Q: The target is the probable disease resistance protein At1g52660 from Mangifera indica.

Its sequence: MGCDKTFTVGTLTKQESWALFKELVGMDVENSIISSIAREVTAECDGLPIAIVTVARALKNRGMYEWRDALQQLKRSTSTNIEGMHENIS

The starting nanobody binder: EVQLVESGGGQVETGGSLRLSCQASGSISDIFLMAWFRQRPGKEREFVATILRFLSPTTYGSSVKGRFTISRDNAKSTVYLQMNSLKPEDTAVYYCYAKAGGSQSWGQGTQVTVSS

A model of the two together, with the target as the first chain:
């Protein structure tokens, strides 16, 4: 993976996203203590290659705290979605 | 919902510089990523640069790395693209993009034209 020309606005499947994320993070992430967090982080990228690449590079060689913080930041965006708030207003 | 407004496009000579701005409004606290894409004449939209809200990492397309710089001013909810050493091949409509949770937003685009 050395050519940035393959980055598009299209979306990857969950399987493709995970494969790309693992490749970029390196180290045996699938068999590590961060595996479940890494899968959640990957899912929060919604199949966007640029998100997957950028998040993977940012978290490569980081510790558990940084991984958990990143996931929390990604999930905060989801948890403040107006659709969730709408259910409680009627 | 996030609204994005680009500005700063225009015409410039080869070797020149331009700075694009993208101001976000609406549910801006939900944004985790902002980016610039471009669409050159007859081509599909392609990635230019991106910046994350947390850890502040950036990524650049290979054709612009070293010439373009993305930056962010959180107080103004604005992302900038500094474009230096411009070439005719950089001529395109530049689009601001934001990803927030389960939604995404695009700006209307701003034209950049680099003349020889």
């Amino acid at each position: 993976m050395g050519c940035d020309k393959t980055f598009t606005v299209g979306t990857l499947t969950k399987q493709e996203s995970w494969a790309l994320f693992k490749e970029l993070v390196g180290m045996d992430v699938e068999n590590s203590i961060i595996s479940s967090i890494a899968r959640e982080v990957t899912a929060e990228c919604d199949g966007l290659p640029i998100a997957i690449v950028t998040v993977a590079r940012a978290l490569k060689n980081r510790g558990m705290y940084e991984w958990r913080d990143a996931l929390q930041q990604l999930k905060r965006s989801t948890s403040t979605n107006i659709e969730g708030m709408h259910e409680n207003i009627s | 919902e996030v609204q994005l407004v680009e500005s700063g496009g225009g015409q410039v000579e080869t070797g020149g510089s331009l700075r694009l701005s993208c101001q976000a409004s609406g549910s801006i606290s939900d944004i985790f990523l902002m980016a610039w894409f471009r669409q050159r004449p007859g081509k599909e939209r392609e990635f230019v640069a991106t910046i994350l809200r947390f850890l502040s990492p950036t990524t650049y397309g290979s054709s612009v790395k070293g010439r373009f710089t993305i930056s962010r001013d959180n107080a103004k909810s604005t992302v900038y693209l500094q474009m230096n050493s411009l070439k005719p091949e950089d001529t395109a409509v530049y689009y601001c993009y934001a990803k927030a949770g389960g939604s995404q937003s695009w700006g209307q685009g701003t034209q950049v034209t680099v003349s020889s």

All structures and changes in binding here are computed, not measured.

With each chain numbered sequentially, what do the binder mutations Ser27→Asp and Gly101→Leu do in round one?

A: Ser27 in CDR1 has no stable contact, and Gly101 in CDR3 only grazes the target's Asp46. Predicted binding is reduced, so the starting design remains the running best. The variant cannot be placed reliably on the target, leaving the cause unclear.

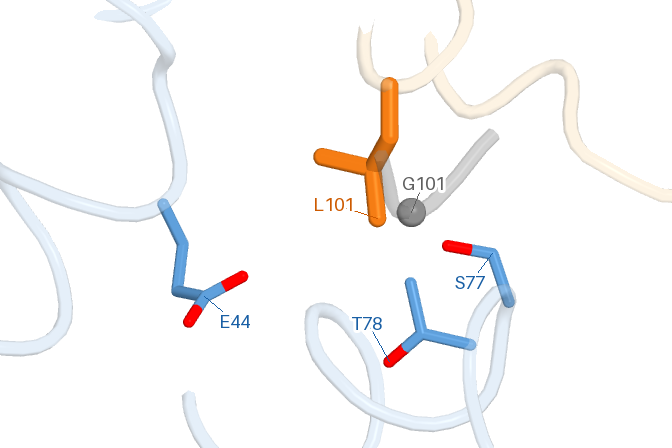
Gly101→Leu, with the old residue in gray, the new one in orange, and target residues Glu44, Ser77 and Thr78 in blue. The close-ups each come from a single predicted structure, whose polar contacts are dashed; the discussion ignores those that don't recur across predictions.

Q: What about Asp30→Asn and Leu33→Gly in round two?

A: In CDR1, Asp30 rests against the target's Ser77, and Leu33 against its Ile50 and Ala51. The pair brings a large predicted loss and is dropped. No dependable pose emerges. Glycine may loosen the loop as well as remove packing, but the two mutations are not tested apart.

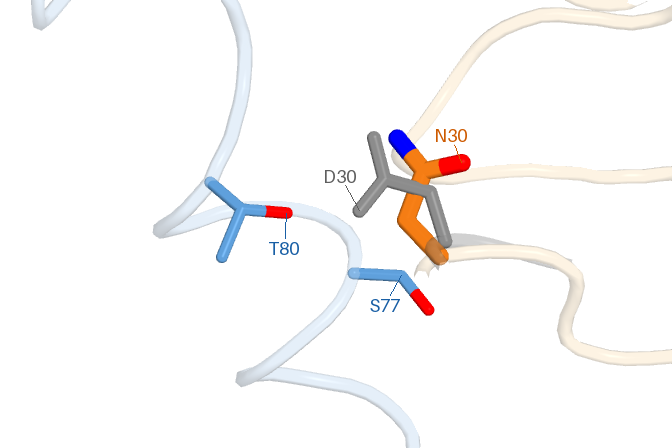
Asp30→Asn with target Ser77 and Thr80, the variant overlaid on the earlier pose.

Q: Round three pairs Phe54→Ala with Gly102→Lys. What happens?

A: Phe54 in CDR2 lies against the target's helical residues Ala70, Gln73 and Leu74, while Gly102 in CDR3 brushes its Asp46. The mutations are predicted to stabilize the complex, and this becomes the running best.

In a shifted pose, Ala54 still meets Gln73 and Leu74, and Lys102 forms a salt bridge with Asp46. The binder's Leu55 and Thr59 also gain packing against target Gln73 and Thr54, respectively. The charge pair, a closer fit to the helix, or both could be responsible.

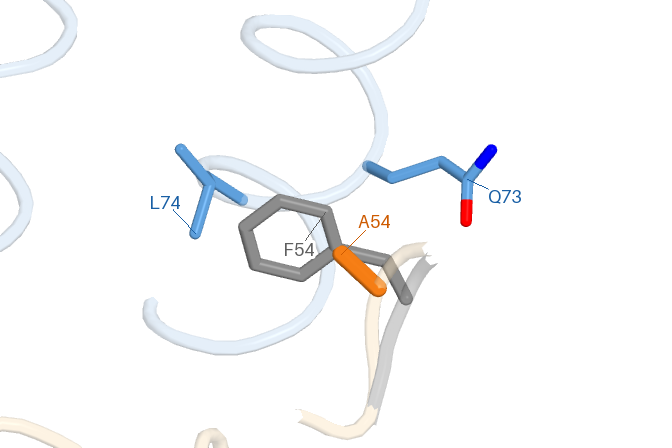
Phe54→Ala with target Gln73 and Leu74, the old binder overlaid on the new pose.

Q: And Arg53→Ile in round four?

A: This CDR2 arginine just reaches the target's Ser77. Predicted binding is essentially unchanged, and the mutation is not kept. Isoleucine makes the same faint contact, suggesting that neither side chain contributes much.

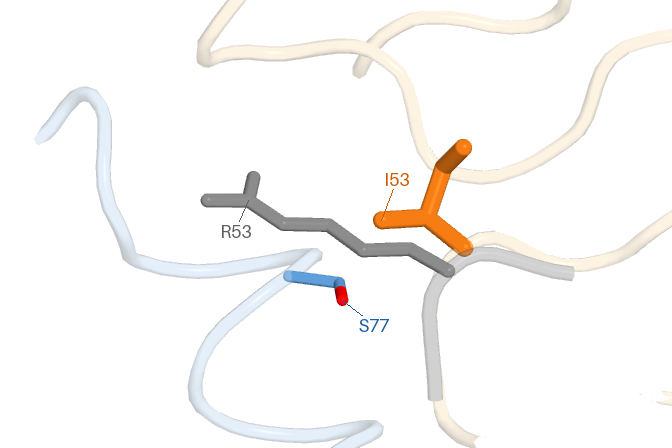
Arg53→Ile with target Ser77.

Q: What does Lys99→Arg do in round five?

A: Lys99 in CDR3 lies against the target's Asp46 and Leu48, forming a salt bridge with the aspartate. There is no clear predicted gain or loss, so lysine stays. The binder adopts a different pose, where arginine hydrogen-bonds to the backbone of target Glu44 and leans on Leu74. These contacts may roughly replace the old ones.

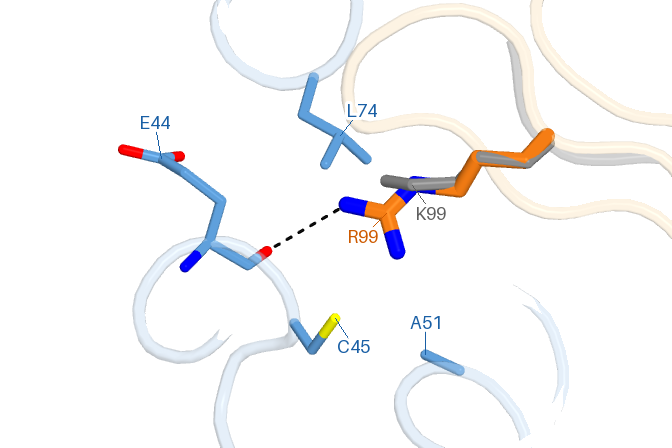
Lys99→Arg with target Glu44, Cys45, Ala51 and Leu74, the old binder overlaid on the new pose.

Q: How does Tyr97→Arg fare in round six?

A: In the running best, this CDR3 tyrosine sits against the target's Val9. The mutation is predicted to diminish binding and is discarded. Arginine only skims target Val9 and Leu48. As the pose shifts, some contacts appear elsewhere, but the packing that binder Leu55 and Thr59 gained in round three disappears. An aromatic ring probably suits this nonpolar patch better than a charge does.

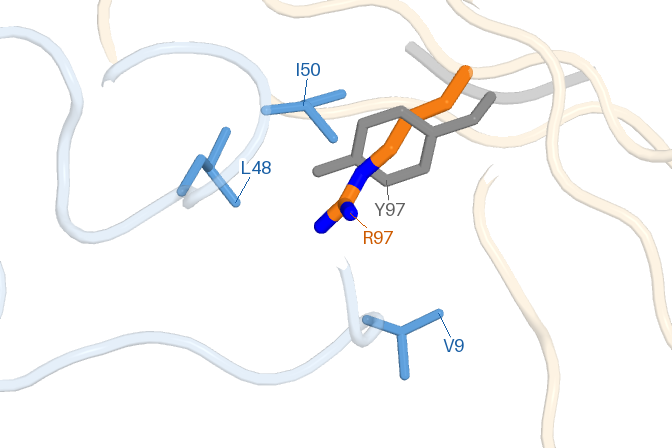
Tyr97→Arg with target Val9, Leu48 and Ile50.

Q: Round seven brings Thr50→Met and Thr59→His. What follows?

A: Both are in CDR2. Thr50 lightly touches the target's Ile50 and Thr54, while Thr59 both presses against Thr54 and hydrogen-bonds to it. The pair is predicted to destabilize the complex severely, so both threonines stay. There is no trustworthy pose to inspect, though bulkier side chains might crowd the helix and break the hydrogen bond.

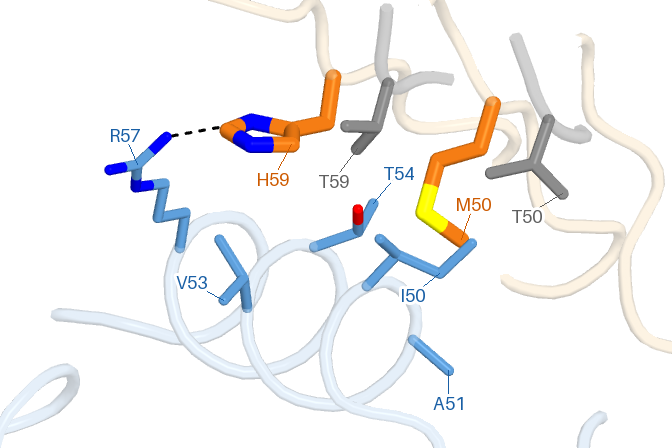
Thr59→His and Thr50→Met with target Ile50, Ala51, Val53, Thr54 and Arg57.

Q: What about Gly26→Arg, Ser29→Tyr, Leu55→Arg and Tyr97→Lys in round eight?

A: In CDR1, Gly26 has no lasting contact and Ser29 grazes target Ser77. Leu55 in CDR2 rests on target Ala70 and Gln73, with a backbone hydrogen bond to the latter, and Tyr97 meets target Val9. Predicted binding is sharply reduced, and the running best stands.

In the shifted pose, Arg26 lies against target Thr78 and hydrogen-bonds to its backbone, but Tyr29 and Arg55 find no steady partner, and Lys97 scarcely reaches target Leu48. The binder's Ala54 loses its packing, and its Arg53 nears the like-charged target Arg76. Putting charges at two nonpolar contacts is a plausible cause, though no mutation is isolated.

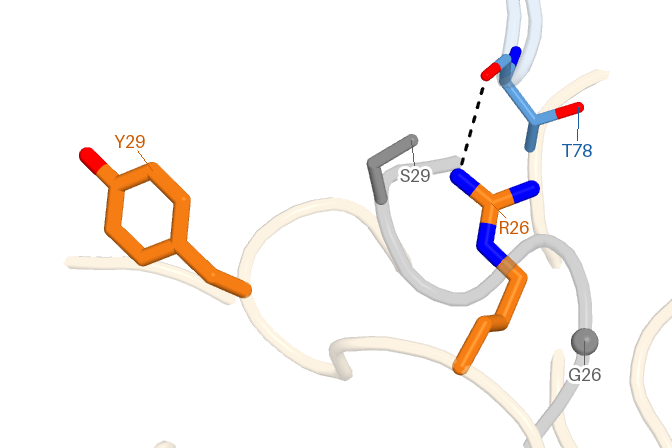
Ser29→Tyr and Gly26→Arg with target Thr78, the old binder overlaid on the new pose.

Q: And round nine, with Gly26→Ala and Leu52→Ala?

A: Gly26 has no regular partner, whereas Leu52 in CDR2 leans on the target's Thr54. The result is a predicted loss, so neither is kept. Ala26 is no more engaged than glycine, Ala52 hardly reaches Thr54, and binder Leu55 and Thr59 lose packing as the pose shifts. Shortening the leucine seems the likelier cause.

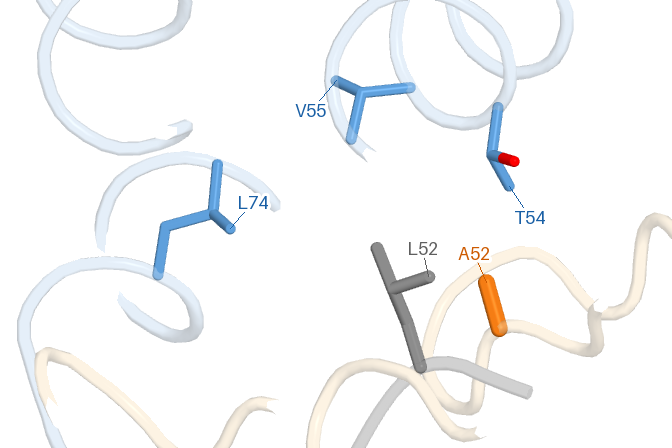
Leu52→Ala with target Thr54, Val55 and Leu74.

Q: What comes of Pro57→Lys and Gly101→Asn in round ten?

A: Pro57 in CDR2 sits on the target's Thr54 and Ala58, and Gly101 brushes its Asp46. Together the mutations are predicted to diminish binding, and they are set aside.

Lys57 keeps the Ala58 contact but lies near target Arg62, while Asn101 still only brushes Asp46. The pose shifts, costing binder Tyr97 its packing and Lys102 its salt bridge. Those losses and repulsion from Arg62 may both matter.

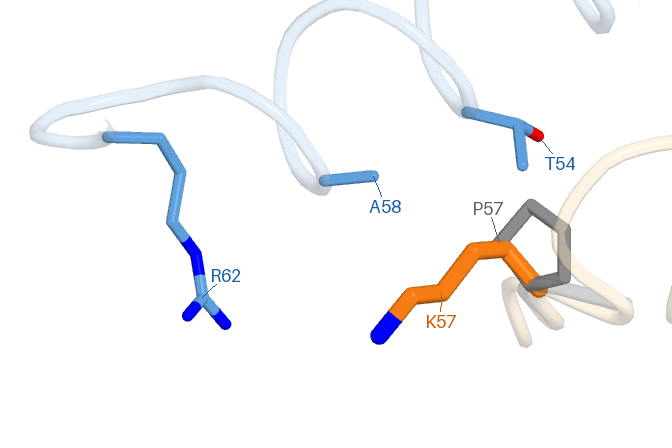
Pro57→Lys with target Thr54, Ala58 and Arg62, the old binder overlaid on the new pose.

Q: Round eleven is Phe32→Leu. How does it fare?

A: This CDR1 ring contacts the target's Cys45, Ala51 and Leu74. Predicted binding is improved, and Leu32 joins the running best. Leucine retains only the Cys45 contact. In the shifted pose, binder Thr59 trades packing on target Thr54 for Phe7, and binder Leu55 loses packing on target Gln73. A smaller side chain may let the binder settle more easily, but the contacts do not explain the gain.

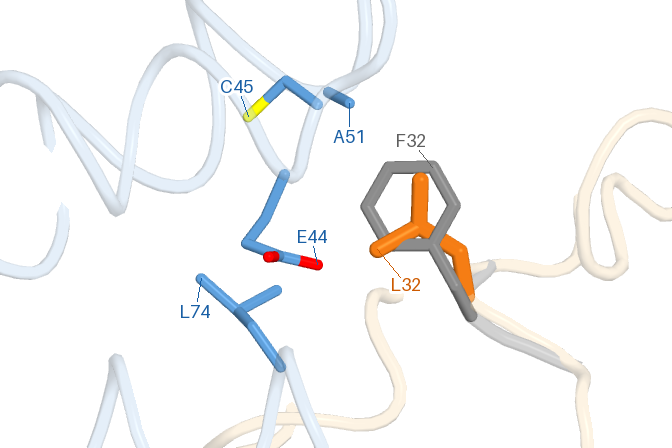
Phe32→Leu with target Glu44, Cys45, Ala51 and Leu74, the old binder overlaid on the new pose.

Q: What do Leu32→Thr, Leu33→Ala, Leu55→Val and Ser56→Asp do in round twelve?

A: Leu32 meets the target's Cys45, and Leu33 its Leu48, Ile50 and Ala51. Leu55 rests on target Ala70 with a backbone hydrogen bond to Gln73, while Ser56 has no stable contact. The predicted loss is large, and all four are dropped.

The binder sits differently, with Thr32 against target Leu74. Ala33 only grazes target Thr54, Val55 skims target Asp69 and Gln73, and Asp56 stays unengaged. Trimming three leucines at once probably removes too much nonpolar surface.

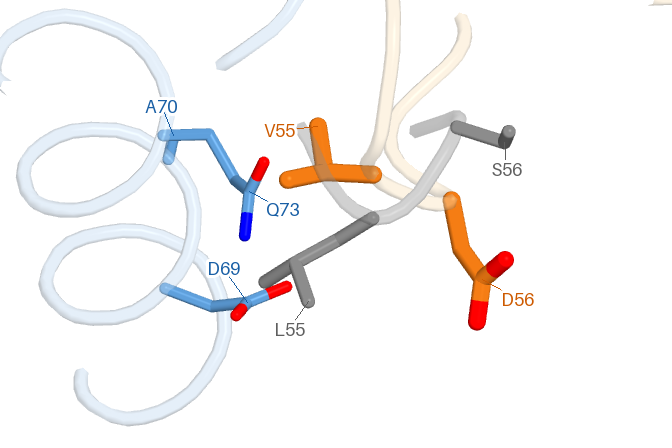
Leu55→Val and Ser56→Asp with target Asp69, Ala70 and Gln73, the old binder overlaid on the new pose.

Q: Round thirteen repeats Lys99→Arg, now with Leu32 in the binder. What happens?

A: Lys99 still lies against target Leu48 and forms its salt bridge with Asp46. This time the mutation is predicted to destabilize the complex greatly, so it is not kept. Arginine instead rests on target Ala51 and Leu74, and the pose shifts, with binder Leu32, Thr50 and Leu52 each losing a contact. Unlike in round five, it finds no hydrogen bond to the target, which may leave the lost salt bridge uncompensated.

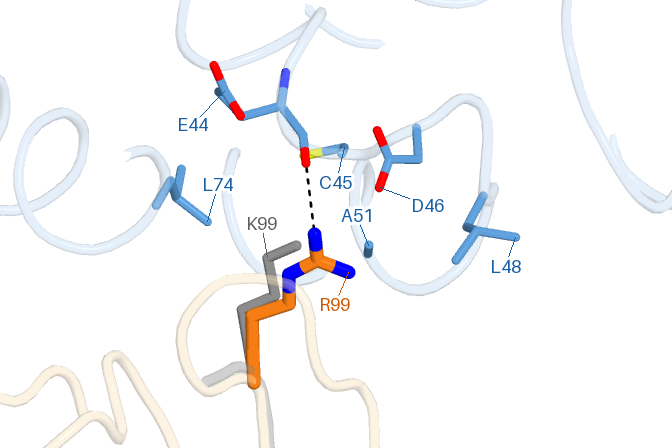
Lys99→Arg with target Asp46, Leu48, Ala51 and Leu74, the old binder overlaid on the new pose.

Q: And Arg53→Ile, Pro57→Ala, Lys99→Arg and Gln104→Asp in round fourteen?

A: Arg53 now rests on the target's Ser77, Pro57 on its Thr54 and Ala58, and Lys99 on its Asp46 and Leu48. Gln104 in CDR3 grazes target Val9. The combination is predicted to boost binding and becomes the running best.

In a shifted pose, Arg99 hydrogen-bonds to the backbones of target Val9 and Asp46 while lying against Leu48. Ile53 has no steady contact, and Ala57 and Asp104 touch only lightly. Binder Leu52 trades target Thr54 for Ala51, and binder Leu55 loses its backbone hydrogen bond. The accompanying mutations may let arginine bridge two target loops, but none can be credited alone.

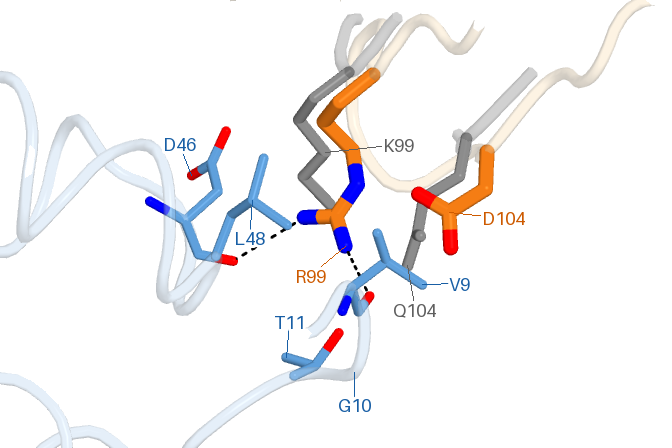
Lys99→Arg and Gln104→Asp with target Val9, Gly10, Thr11, Asp46 and Leu48.

Q: What about Asp30→Asn and Ile31→Leu in round fifteen?

A: In CDR1, Asp30 now has no lasting contact, and Ile31 just reaches target Ser77. Predicted binding stays about level, so the running best holds. Asn30 meets target Thr80, Leu31 makes a backbone hydrogen bond to Ser77, and binder Leu32 and Leu52 gain packing. Why these additions bring no benefit is unclear.

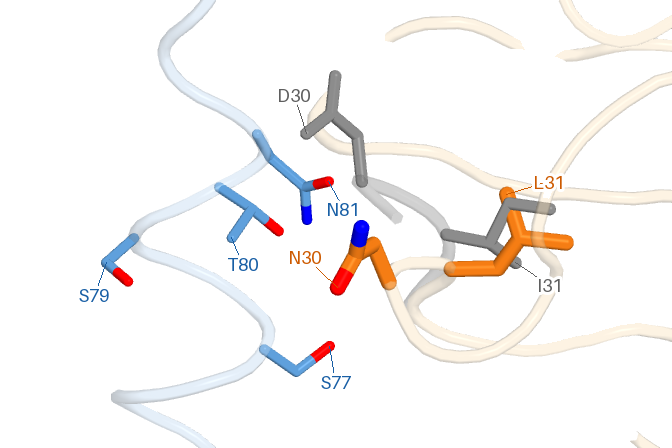
Asp30→Asn and Ile31→Leu with target Ser77, Ser79, Thr80 and Asn81.

Q: Round sixteen combines Asp30→Asn, Leu33→Asn, Ser56→Gly and Ser103→Thr. What is the result?

A: Of the four old residues, only Leu33 has steady contacts, with target Leu48, Ile50 and Ala51. Predicted binding is roughly unchanged, and the mutations are not carried forward.

Asn33 merely brushes Leu48 and Ile50, Asn30 meets target Thr78, and Gly56 and Thr103 stay unengaged. Binder Leu32, Thr50 and Leu52 gain packing, while Ala54 loses target Leu74. The added contacts may offset the missing leucine.

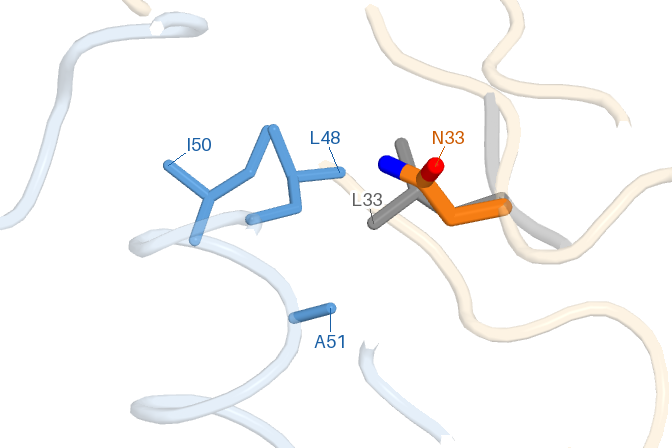
Leu33→Asn with target Leu48, Ile50 and Ala51.

Q: Which design is best overall?

A: The one from round fourteen, with a large predicted gain over the start. It carries Phe32→Leu, Arg53→Ile, Phe54→Ala, Pro57→Ala, Lys99→Arg, Gly102→Lys and Gln104→Asp, and its interface is modelled with confidence.

Its sequence: EVQLVESGGGQVETGGSLRLSCQASGSISDILLMAWFRQRPGKEREFVATILIALSATTYGSSVKGRFTISRDNAKSTVYLQMNSLKPEDTAVYYCYARAGKSDSWGQGTQVTVSS

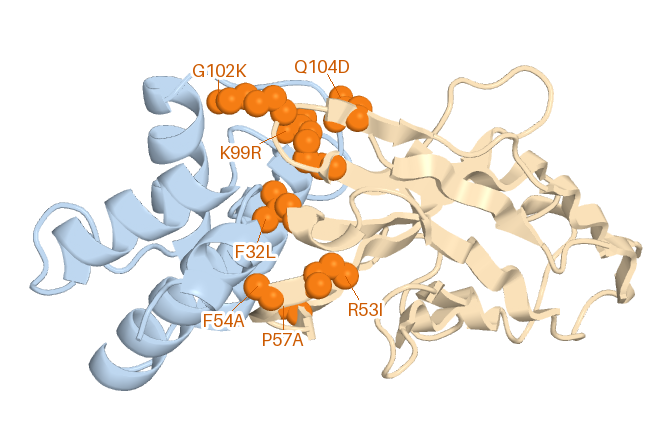
The whole final complex, with the target in pale blue, the binder in pale orange, and side chains that differ from the start as orange spheres.

Q: What does this target want from a binder?

A: The predictions favor a mostly nonpolar interface. The binder's aromatic Phe37, Phe47, Tyr97 and Trp106 cover the target's Phe7, Val9 and Ile50, though only Tyr97 is tested. Binder leucines at 32, 33, 52 and 55, with alanine at 54, cover the target's helices around Cys45, Ala51, Val55 and Leu74. Leucine is favored over phenylalanine at 32, while 33 tolerates asparagine in one combination.

For polar contacts, they favor keeping binder Thr59 hydrogen-bonded to target Thr54, and a positive side chain at binder position 99 that engages the target's Asp46 loop. Arginine serves there only in some combinations. Binder Lys102 arrives with a predicted gain, but its salt bridge is not among the final contacts.

They argue against a positive charge at binder position 97. Less certainly, since these mutations come in groups, they disfavor positive charges at 55 and 57, added bulk at 50 and 59 together, glycine at 33, alanine at 52, and shortening several interface leucines at once.